Engineer: The target is the Leucine rich repeat variant from Demequina: MARGFNYAPGASDEVELAGKPDLTRTMVQSLASGRNAVVREVIAQRGDLPLGTMVGLAHDRATEVRAALAANPAATEPVLEHLSTDRHVEVLHAVIANPQVPAGIVERLAFHRKDEVRSHAVRRLDELAPVHESVDHGTPELREREPMADVVPMRSQQVSLHDQGGPRPVRTAPVRGFLPAEEA

The starting minibinder is: SARDERLVREFLAFLDEYMPRGEYRKIILHAKIAIHAVESPRLKRELRKILAMVEEADRRARQ

Co-folded model of the target and the binder:
């Protein structure tokens, strides 16, 4: 019955250590494999997780560790895809709320068997929906874009050089070519 | 690049450690992450060959 007790002082120290900004990759890996789920949960929140550590945390037996990883902005798309099939709704809610979650994952969760997951996914899709902003591209730089230029001149010919040159607008070009950080 | 090489080296070390344990699903997830993160198309193709091999091993182990 009585277990011993144990609050070992080392456990508290490891929790504090897991949050320090300057851990080596080896220390992160070691703490992520330890026995204390609270330590592993803190590790799962870090931005500097080695990929093998992320894999281990994605399969962690403790739901709170998997949920912490699912909430982590550094969790990659394959990790979120893996966690999106978790049995525990806490993990699924964290996947849906993740700031980097791909819309396709949330779209699939909108058909999940549990109402609370479906409702969360539907609300999240409304947040992720692109806003159609057709007329306002007059200003410039933004480009953000999508500036989605009109499509009429789409595909055109191949010669990339057109003599059209007005500086204004091609807004299009300047979309964010945020090509994906994921790629780096 | 040096980054790509590090990512691949880490995956291969993981593969070496976990394949004998039969932890195919962990290897599969790691491979997918590495494929996503690596920039070199040639390294992505090599990683996909390894992924397919581990996926086949996983399927055989579940039969």
């Amino acid at each position: 019955m009585a277990r011993g007790f144990n609050y070992a002082p080392g456990a508290s120290d490891e929790v504090e250590l897991a949050g320090k900004p300057d851990l080596t990759r080896t220390m992160v890996q070691s703490l992520a494999s330890g026995r204390n789920a609270v330590v592993r949960e803190v590790i799962a929140q870090r931005g500097d997780l080695p990929l093998g550590t992320m894999v281990g945390l994605a399969h962690d037996r403790a739901t709170e560790v998997r949920a912490a990883l699912a909430a982590n902005p550094a969790a990659t798309e394959p990790v979120l895809e893996h966690l999106s099939t978790d049995r525990h709704v806490e993990v699924l809610h964290a996947v849906i709320a993740n700031p980097q979650v791909p819309a396709g994952i949330v779209e699939r969760l909108a058909f999940h068997r549990k109402d609370e997951v479906r409702s969360h996914a539907v609300r999240r899709l409304d947040e992720l929906a692109p806003v159609h902003e057709s007329v306002d591209h007059g200003t410039p730089e933004l480009r953000e874009r999508e500036p989605m230029a009109d499509v009429v001149p789409m595909r055109s010919q191949q010669v990339s050089l057109h003599d059209q040159g007005g500086p204004r607008p091609v807004r299009t070009a300047p979309v964010r070519g945020f090509l994906p950080a994921e790629e780096a | 690049s040096a980054r790509d090489e590090r990512l691949v080296r880490e995956f291969l070390a993981f593969l070496d450690e976990y394949m004998p344990r039969g932890e195919y699903r962990k290897i599969i997830l790691h491979a997918k992450i590495a494929i996503h993160a690596v920039e070199s198309p040639r390294l992505k193709r090599e990683l996909r060959k390894i992924l397919a091999m581990v996926e086949e091993a996983d399927r055989r182990a579940r039969q």

Analyst: All structures and binding effects discussed here are predicted by computation, and none is measured.

Engineer: What happens with I33Y and A37W in the binder's second helix?

Analyst: Predicted affinity falls sharply. Binder I33 nestles against target L51, P78 and V79, while binder A37 has no steady partner. The variant has no reliable bound pose. Bulky rings may crowd this nonpolar patch, but either swap could be responsible.

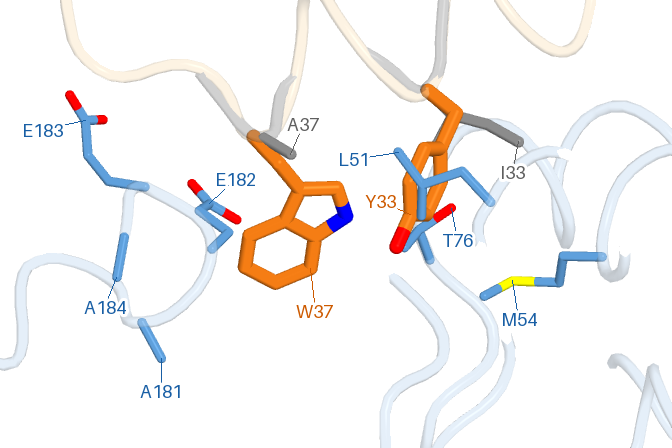
I33Y and A37W are overlaid on the earlier pose near target L51, M54 and T76, with old side chains gray, new ones orange and target residues blue. Each close-up shows one of several predicted models, with close polar atoms joined by dashes; some don't hold up in repeat predictions, and the text doesn't count them.

Engineer: What about E10S in the first helix, with L29F in the second?

Analyst: There is a large fall in predicted affinity. In the starting design, still our template, E10 forms a salt bridge with target R25, and L29 sits against target V55, H59, P78 and H82. The variant cannot be placed confidently. Serine gives up the negative charge, and phenylalanine may be too large for leucine's spot.

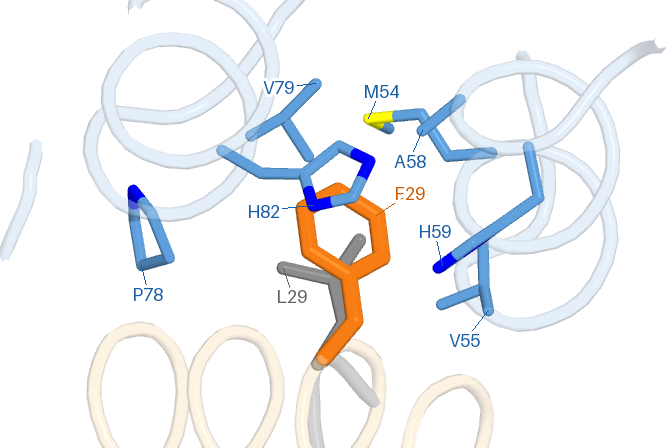
L29F is overlaid on the earlier pose among target V55, H59, P78 and H82.

Engineer: And F14H with L29M?

Analyst: Predicted affinity falls steeply, leaving the pose uncertain. Binder F14, on the first helix, covers target G52 and V55. Glycine leaves room for a flat, nonpolar ring, so the more polar histidine may suit it poorly. Methionine keeps binder position 29 hydrophobic but changes its shape and adds flexibility.

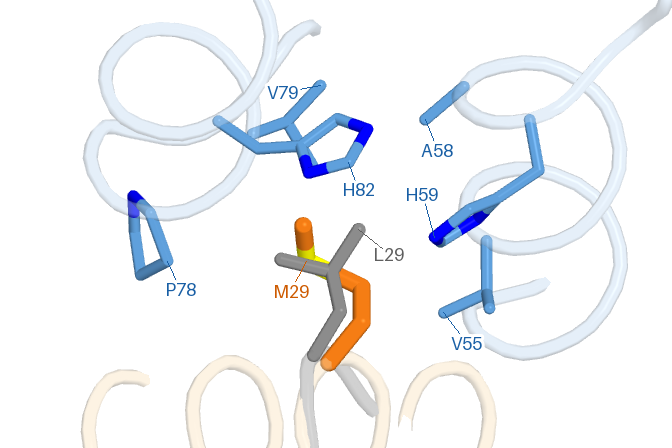
L29M is laid onto the earlier pose beside target V55, H59, P78 and H82.

Engineer: How do K26R and A37D, both on the second helix, fare?

Analyst: They bring a large fall in predicted affinity. Arginine lies along target V55 and H59, as lysine does. The pose shifts, binder H36 gains contact with target T76, and the new aspartate grazes target L51. A charge beside that hydrophobic residue may be costly, though its effect is not isolated.

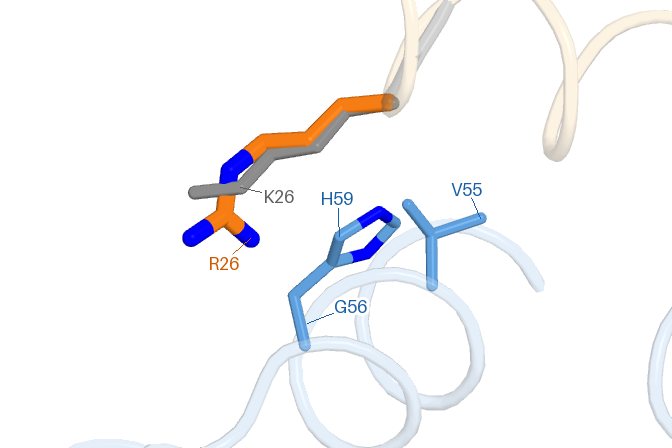
K26R is shown by target V55 and H59, with the old binder laid onto the new pose.

Engineer: What do L7F and K26N do?

Analyst: Predicted affinity falls far below the template's. Binder L7, on the first helix, normally meets target L51, but the variant has no trustworthy pose. Phenylalanine could crowd that contact, while asparagine lacks the long carbon chain that lysine lays against target V55 and H59.

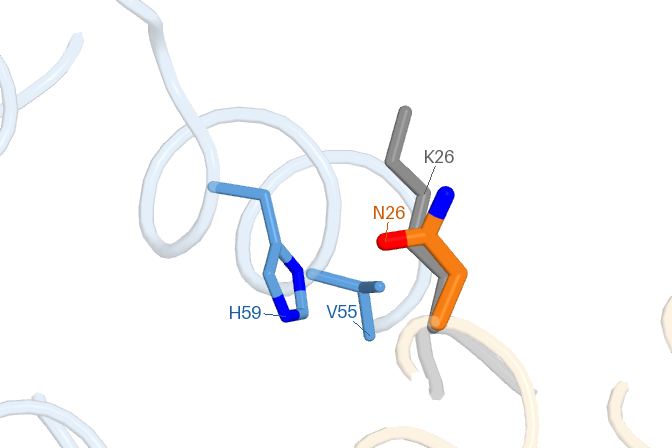
K26N appears beside target V55 and H59.

Engineer: How about R21L and R25Q in the binder?

Analyst: Predicted affinity rises, and this variant becomes the template. Binder position 21, on the first helix, has no steady target contact before or after. Position 25, on the second, only brushes target H59 as either residue. Both swaps remove positive charge and the pose shifts, but the contacts do not explain the gain.

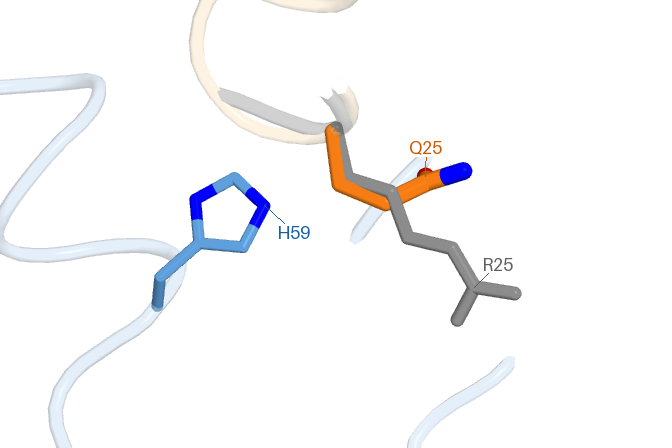
Binder R25Q is shown near target H59, with the old binder laid onto the new pose.

Engineer: From that template, what about E5I and L29R?

Analyst: Predicted affinity falls heavily, and no dependable pose emerges. Binder E5, on the first helix, only skims target L179, P180 and A181. Binder L29 is much more involved, so burying arginine's charge near target V55 and P78 seems the likelier problem.

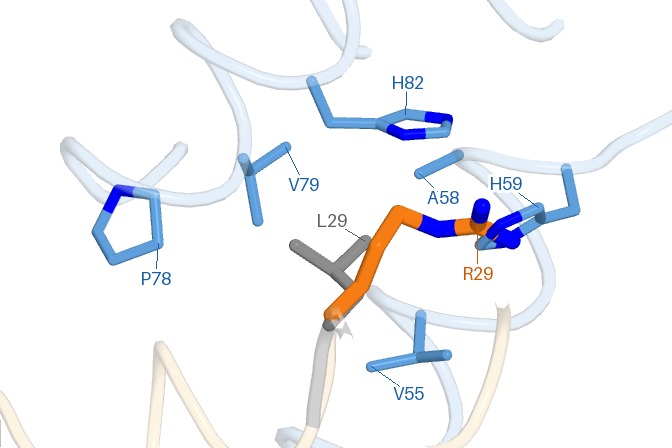
L29R is overlaid on the earlier pose among target V55, H59, P78 and H82.

Engineer: And K26H together with L29I?

Analyst: The fall in predicted affinity is large. Both original residues touch target V55 and H59, and the variant's placement is uncertain. Isoleucine matches leucine's size but branches closer to the backbone, which may spoil the fit. Histidine's shorter reach compared with lysine could also matter.

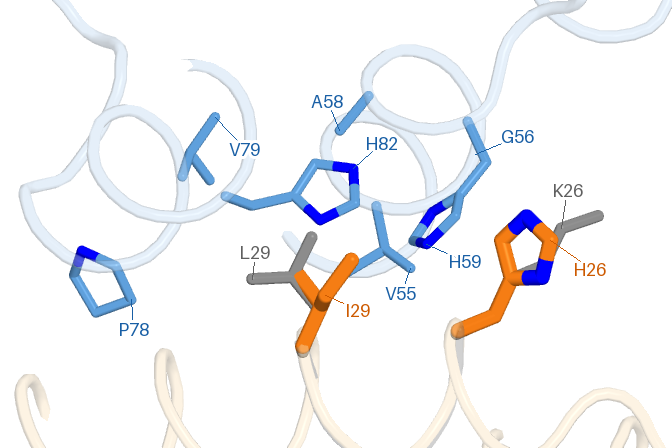
L29I and K26H are laid onto the earlier pose near target V55, H59, P78 and H82.

Engineer: What comes of E5L with M53D, on the third helix?

Analyst: Predicted affinity falls sharply. The pose moves, binder position 5 loses its faint contacts, and position 53 goes from grazing target R168 to grazing target V170. Such light contacts do not account for the loss. Aspartate might destabilize the binder's helix, since it favors helices less than methionine does.

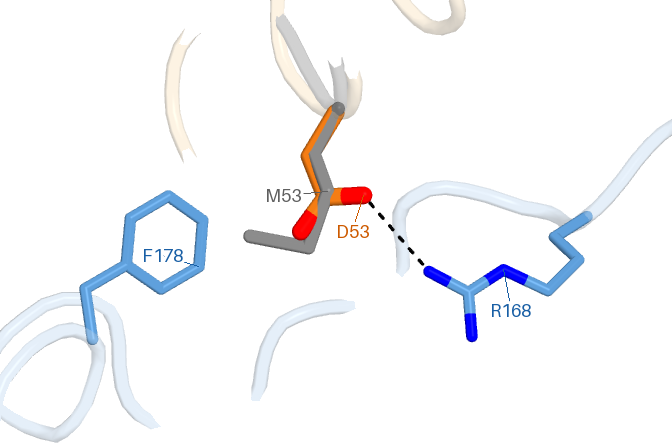
M53D is shown with target R168 and F178, with the old binder laid onto the new pose.

Engineer: Suppose L29F is paired with K32L?

Analyst: That variant's predicted affinity falls a long way, with no reliable pose. Binder K32, on the second helix, shares target P78 with binder L29, so both swaps alter the surface against that proline. Both variants containing L29F fare badly, which suggests a poor fit for the ring without isolating it.

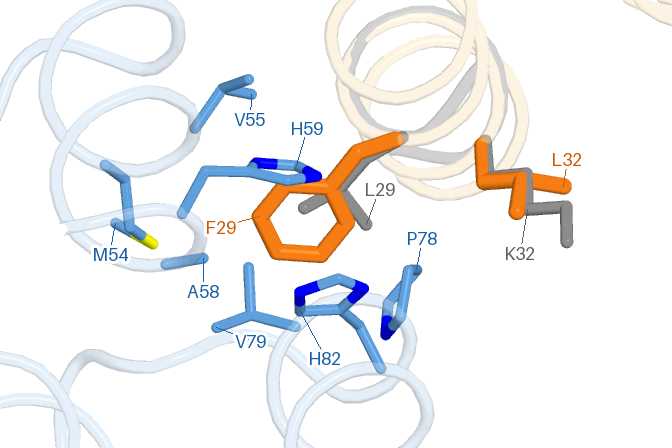
L29F and K32L are overlaid on the earlier pose by target V55, H59, P78 and H82.

Engineer: What about K26F and L43W?

Analyst: Predicted affinity falls. Phenylalanine retains lysine's contacts with target V55 and H59. On the third helix, binder L43 rests against target F178, whereas tryptophan finds no steady partner in the shifted pose. That lost hydrophobic contact may contribute, as may the new ring at binder position 26.

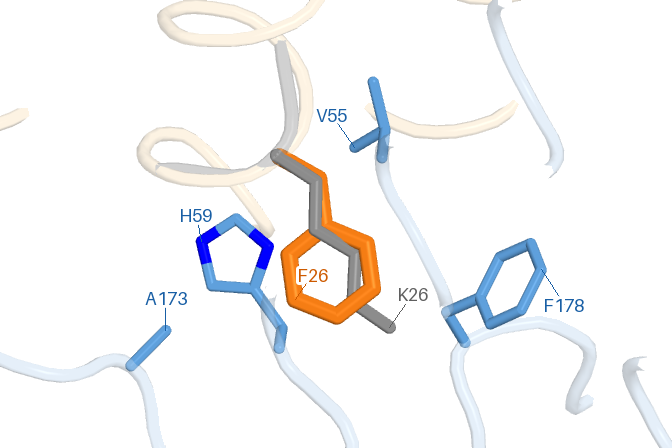
K26F is shown with target V55, H59 and F178, with the old binder laid onto the new pose.

Engineer: And V8I with L12A, on the first helix?

Analyst: Predicted affinity is about unchanged, so the template stays. Binder V8 touches target F178 and binder L12 touches target V175. Both contacts vanish as the pose shifts, while binder R6 settles against target R25. Either that compensates, or these contacts near the target's C-terminus contribute little.

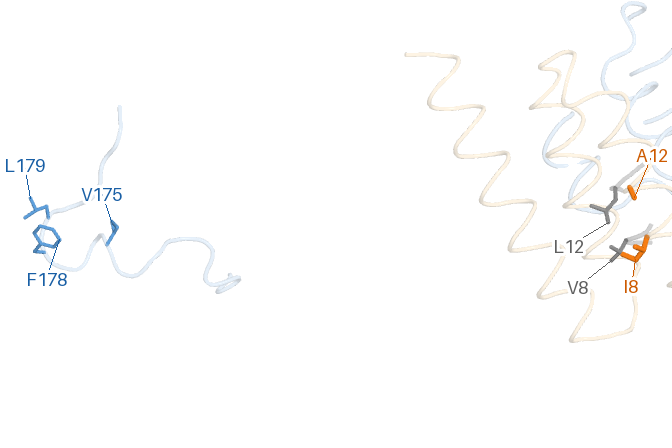
L12A and V8I appear with target V175, F178 and L179.

Engineer: What follows from binder swaps E10R and Q25E?

Analyst: A steep fall in predicted affinity. Binder position 10 still touches target R25, but the salt bridge becomes a meeting of positive charges. The pose shifts and binder R6 moves away from that arginine. Binder position 25 only skims target H59 either way, so the charge reversal is the more plausible cause.

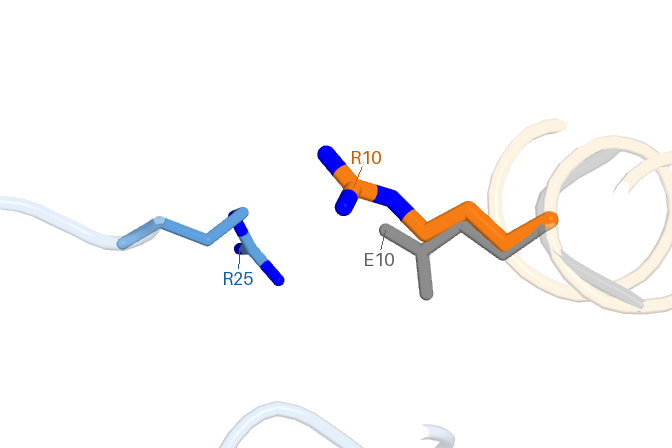
E10R is shown beside target R25, with the old binder laid onto the new pose.

Engineer: How do L15K and I33M fare?

Analyst: Predicted affinity rises, and both swaps join the template. Binder position 15, on the first helix, has no steady target contact as either residue. In a shifted pose, methionine keeps isoleucine's contacts with target L51, P78 and V79 and also reaches M54. Its longer, flexible chain may fill this hydrophobic patch better, although L15K could contribute indirectly.

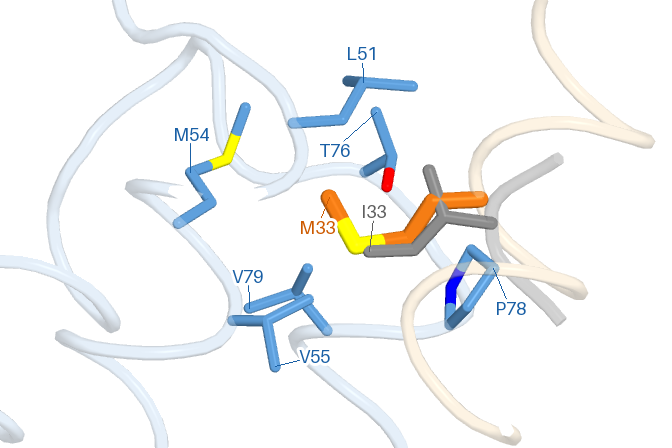
I33M appears among target L51, M54, P78 and V79.

Engineer: What happens with R6K and E10W?

Analyst: Predicted affinity falls greatly. Binder R6 sits near the like charge of target R25, while lysine has no steady contact. Tryptophan trades the salt bridge for contact with target L51 and G52. As the pose shifts, binder M33 gains target T76, but binder L7 loses target L51 and binder F14 loses target G52 and V55. The large ring appears to displace existing packing.

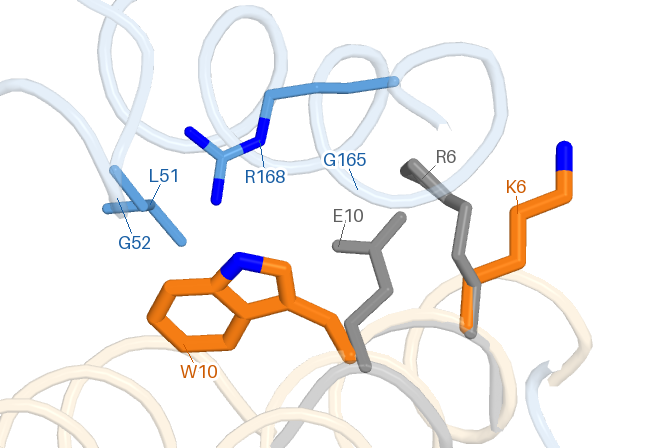
E10W and R6K are shown with target L51 and G52, with the old binder laid onto the new pose.

Engineer: And K26Y with K32I?

Analyst: Here predicted affinity falls sharply. Tyrosine still meets target V55 and H59, and isoleucine still meets target P78, so the contacts offer no clear explanation. The lysines' charge or flexibility may matter.

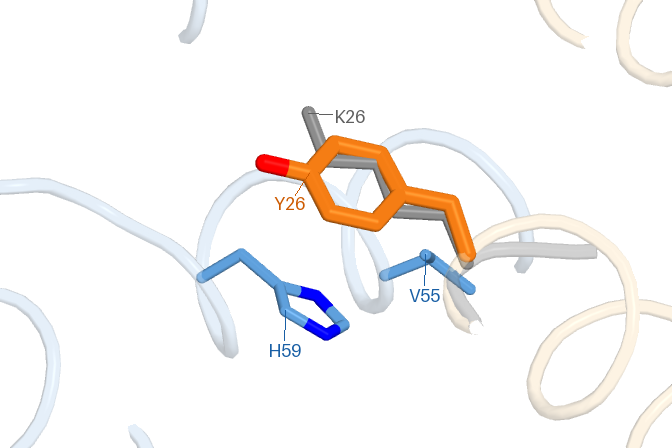
K26Y appears beside target V55 and H59.

Engineer: What about K26H with H30F?

Analyst: Predicted affinity falls. Binder position 26 keeps its contacts with target V55 and H59. One helical turn along, phenylalanine retains binder H30's contacts with target L51 and V55 and adds G52. Touching more of the target is no guarantee of a gain, and the contacts do not reveal which swap is costly.

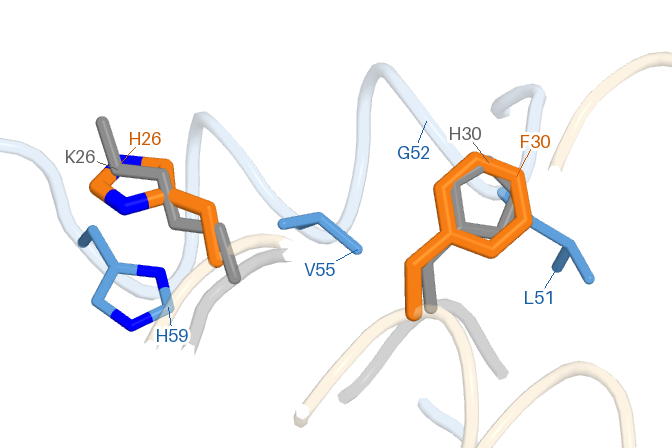
H30F and K26H appear with target L51, G52, V55 and H59.

Engineer: Which design is best overall?

Analyst: The binder carrying L15K, R21L, R25Q and I33M, whose predicted affinity is far above the start's and whose interface is confidently modelled: SARDERLVREFLAFKDEYMPLGEYQKIILHAKMAIHAVESPRLKRELRKILAMVEEADRRARQ

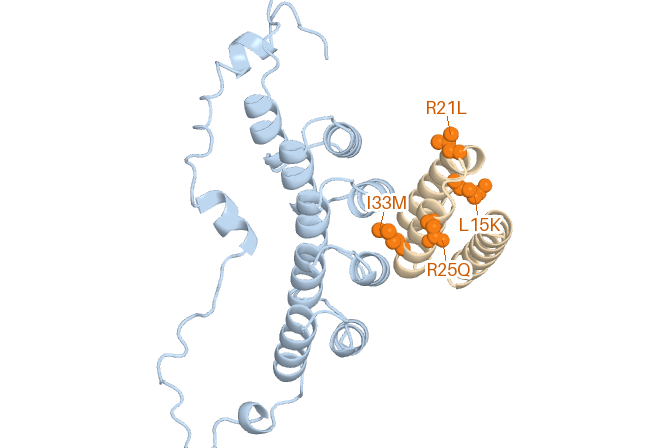
The final complex shows the target in pale blue and the binder in pale orange, with side chains changed from the start as orange spheres.

Engineer: What does this target want from a binder?

Analyst: The predictions favor two helices covering a largely nonpolar patch. On the first, binder L7 supplies an aliphatic chain for target L51, binder F14 an aromatic ring for target G52 and V55, and binder E10 a negative charge for target R25.

On the second, they favor leucine at 29, against target V55, H59, P78 and H82, and a flexible hydrophobic chain at 33, where methionine reaches target M54. Around these, binder K26 and H30 cover target V55, while binder K32 and H36 flank target P78. The lysines are worth keeping, since variants replacing them lose predicted affinity even when their contacts survive.

The predictions disfavor losing the acid at binder position 10, reshaping 29, or placing bulky rings at 10, 29 or 33, and they argue for keeping 37 small and uncharged. Because every swap comes paired, these preferences are inferences, best supported at positions 10, 26 and 29, where different replacements repeatedly accompany a fall in predicted affinity.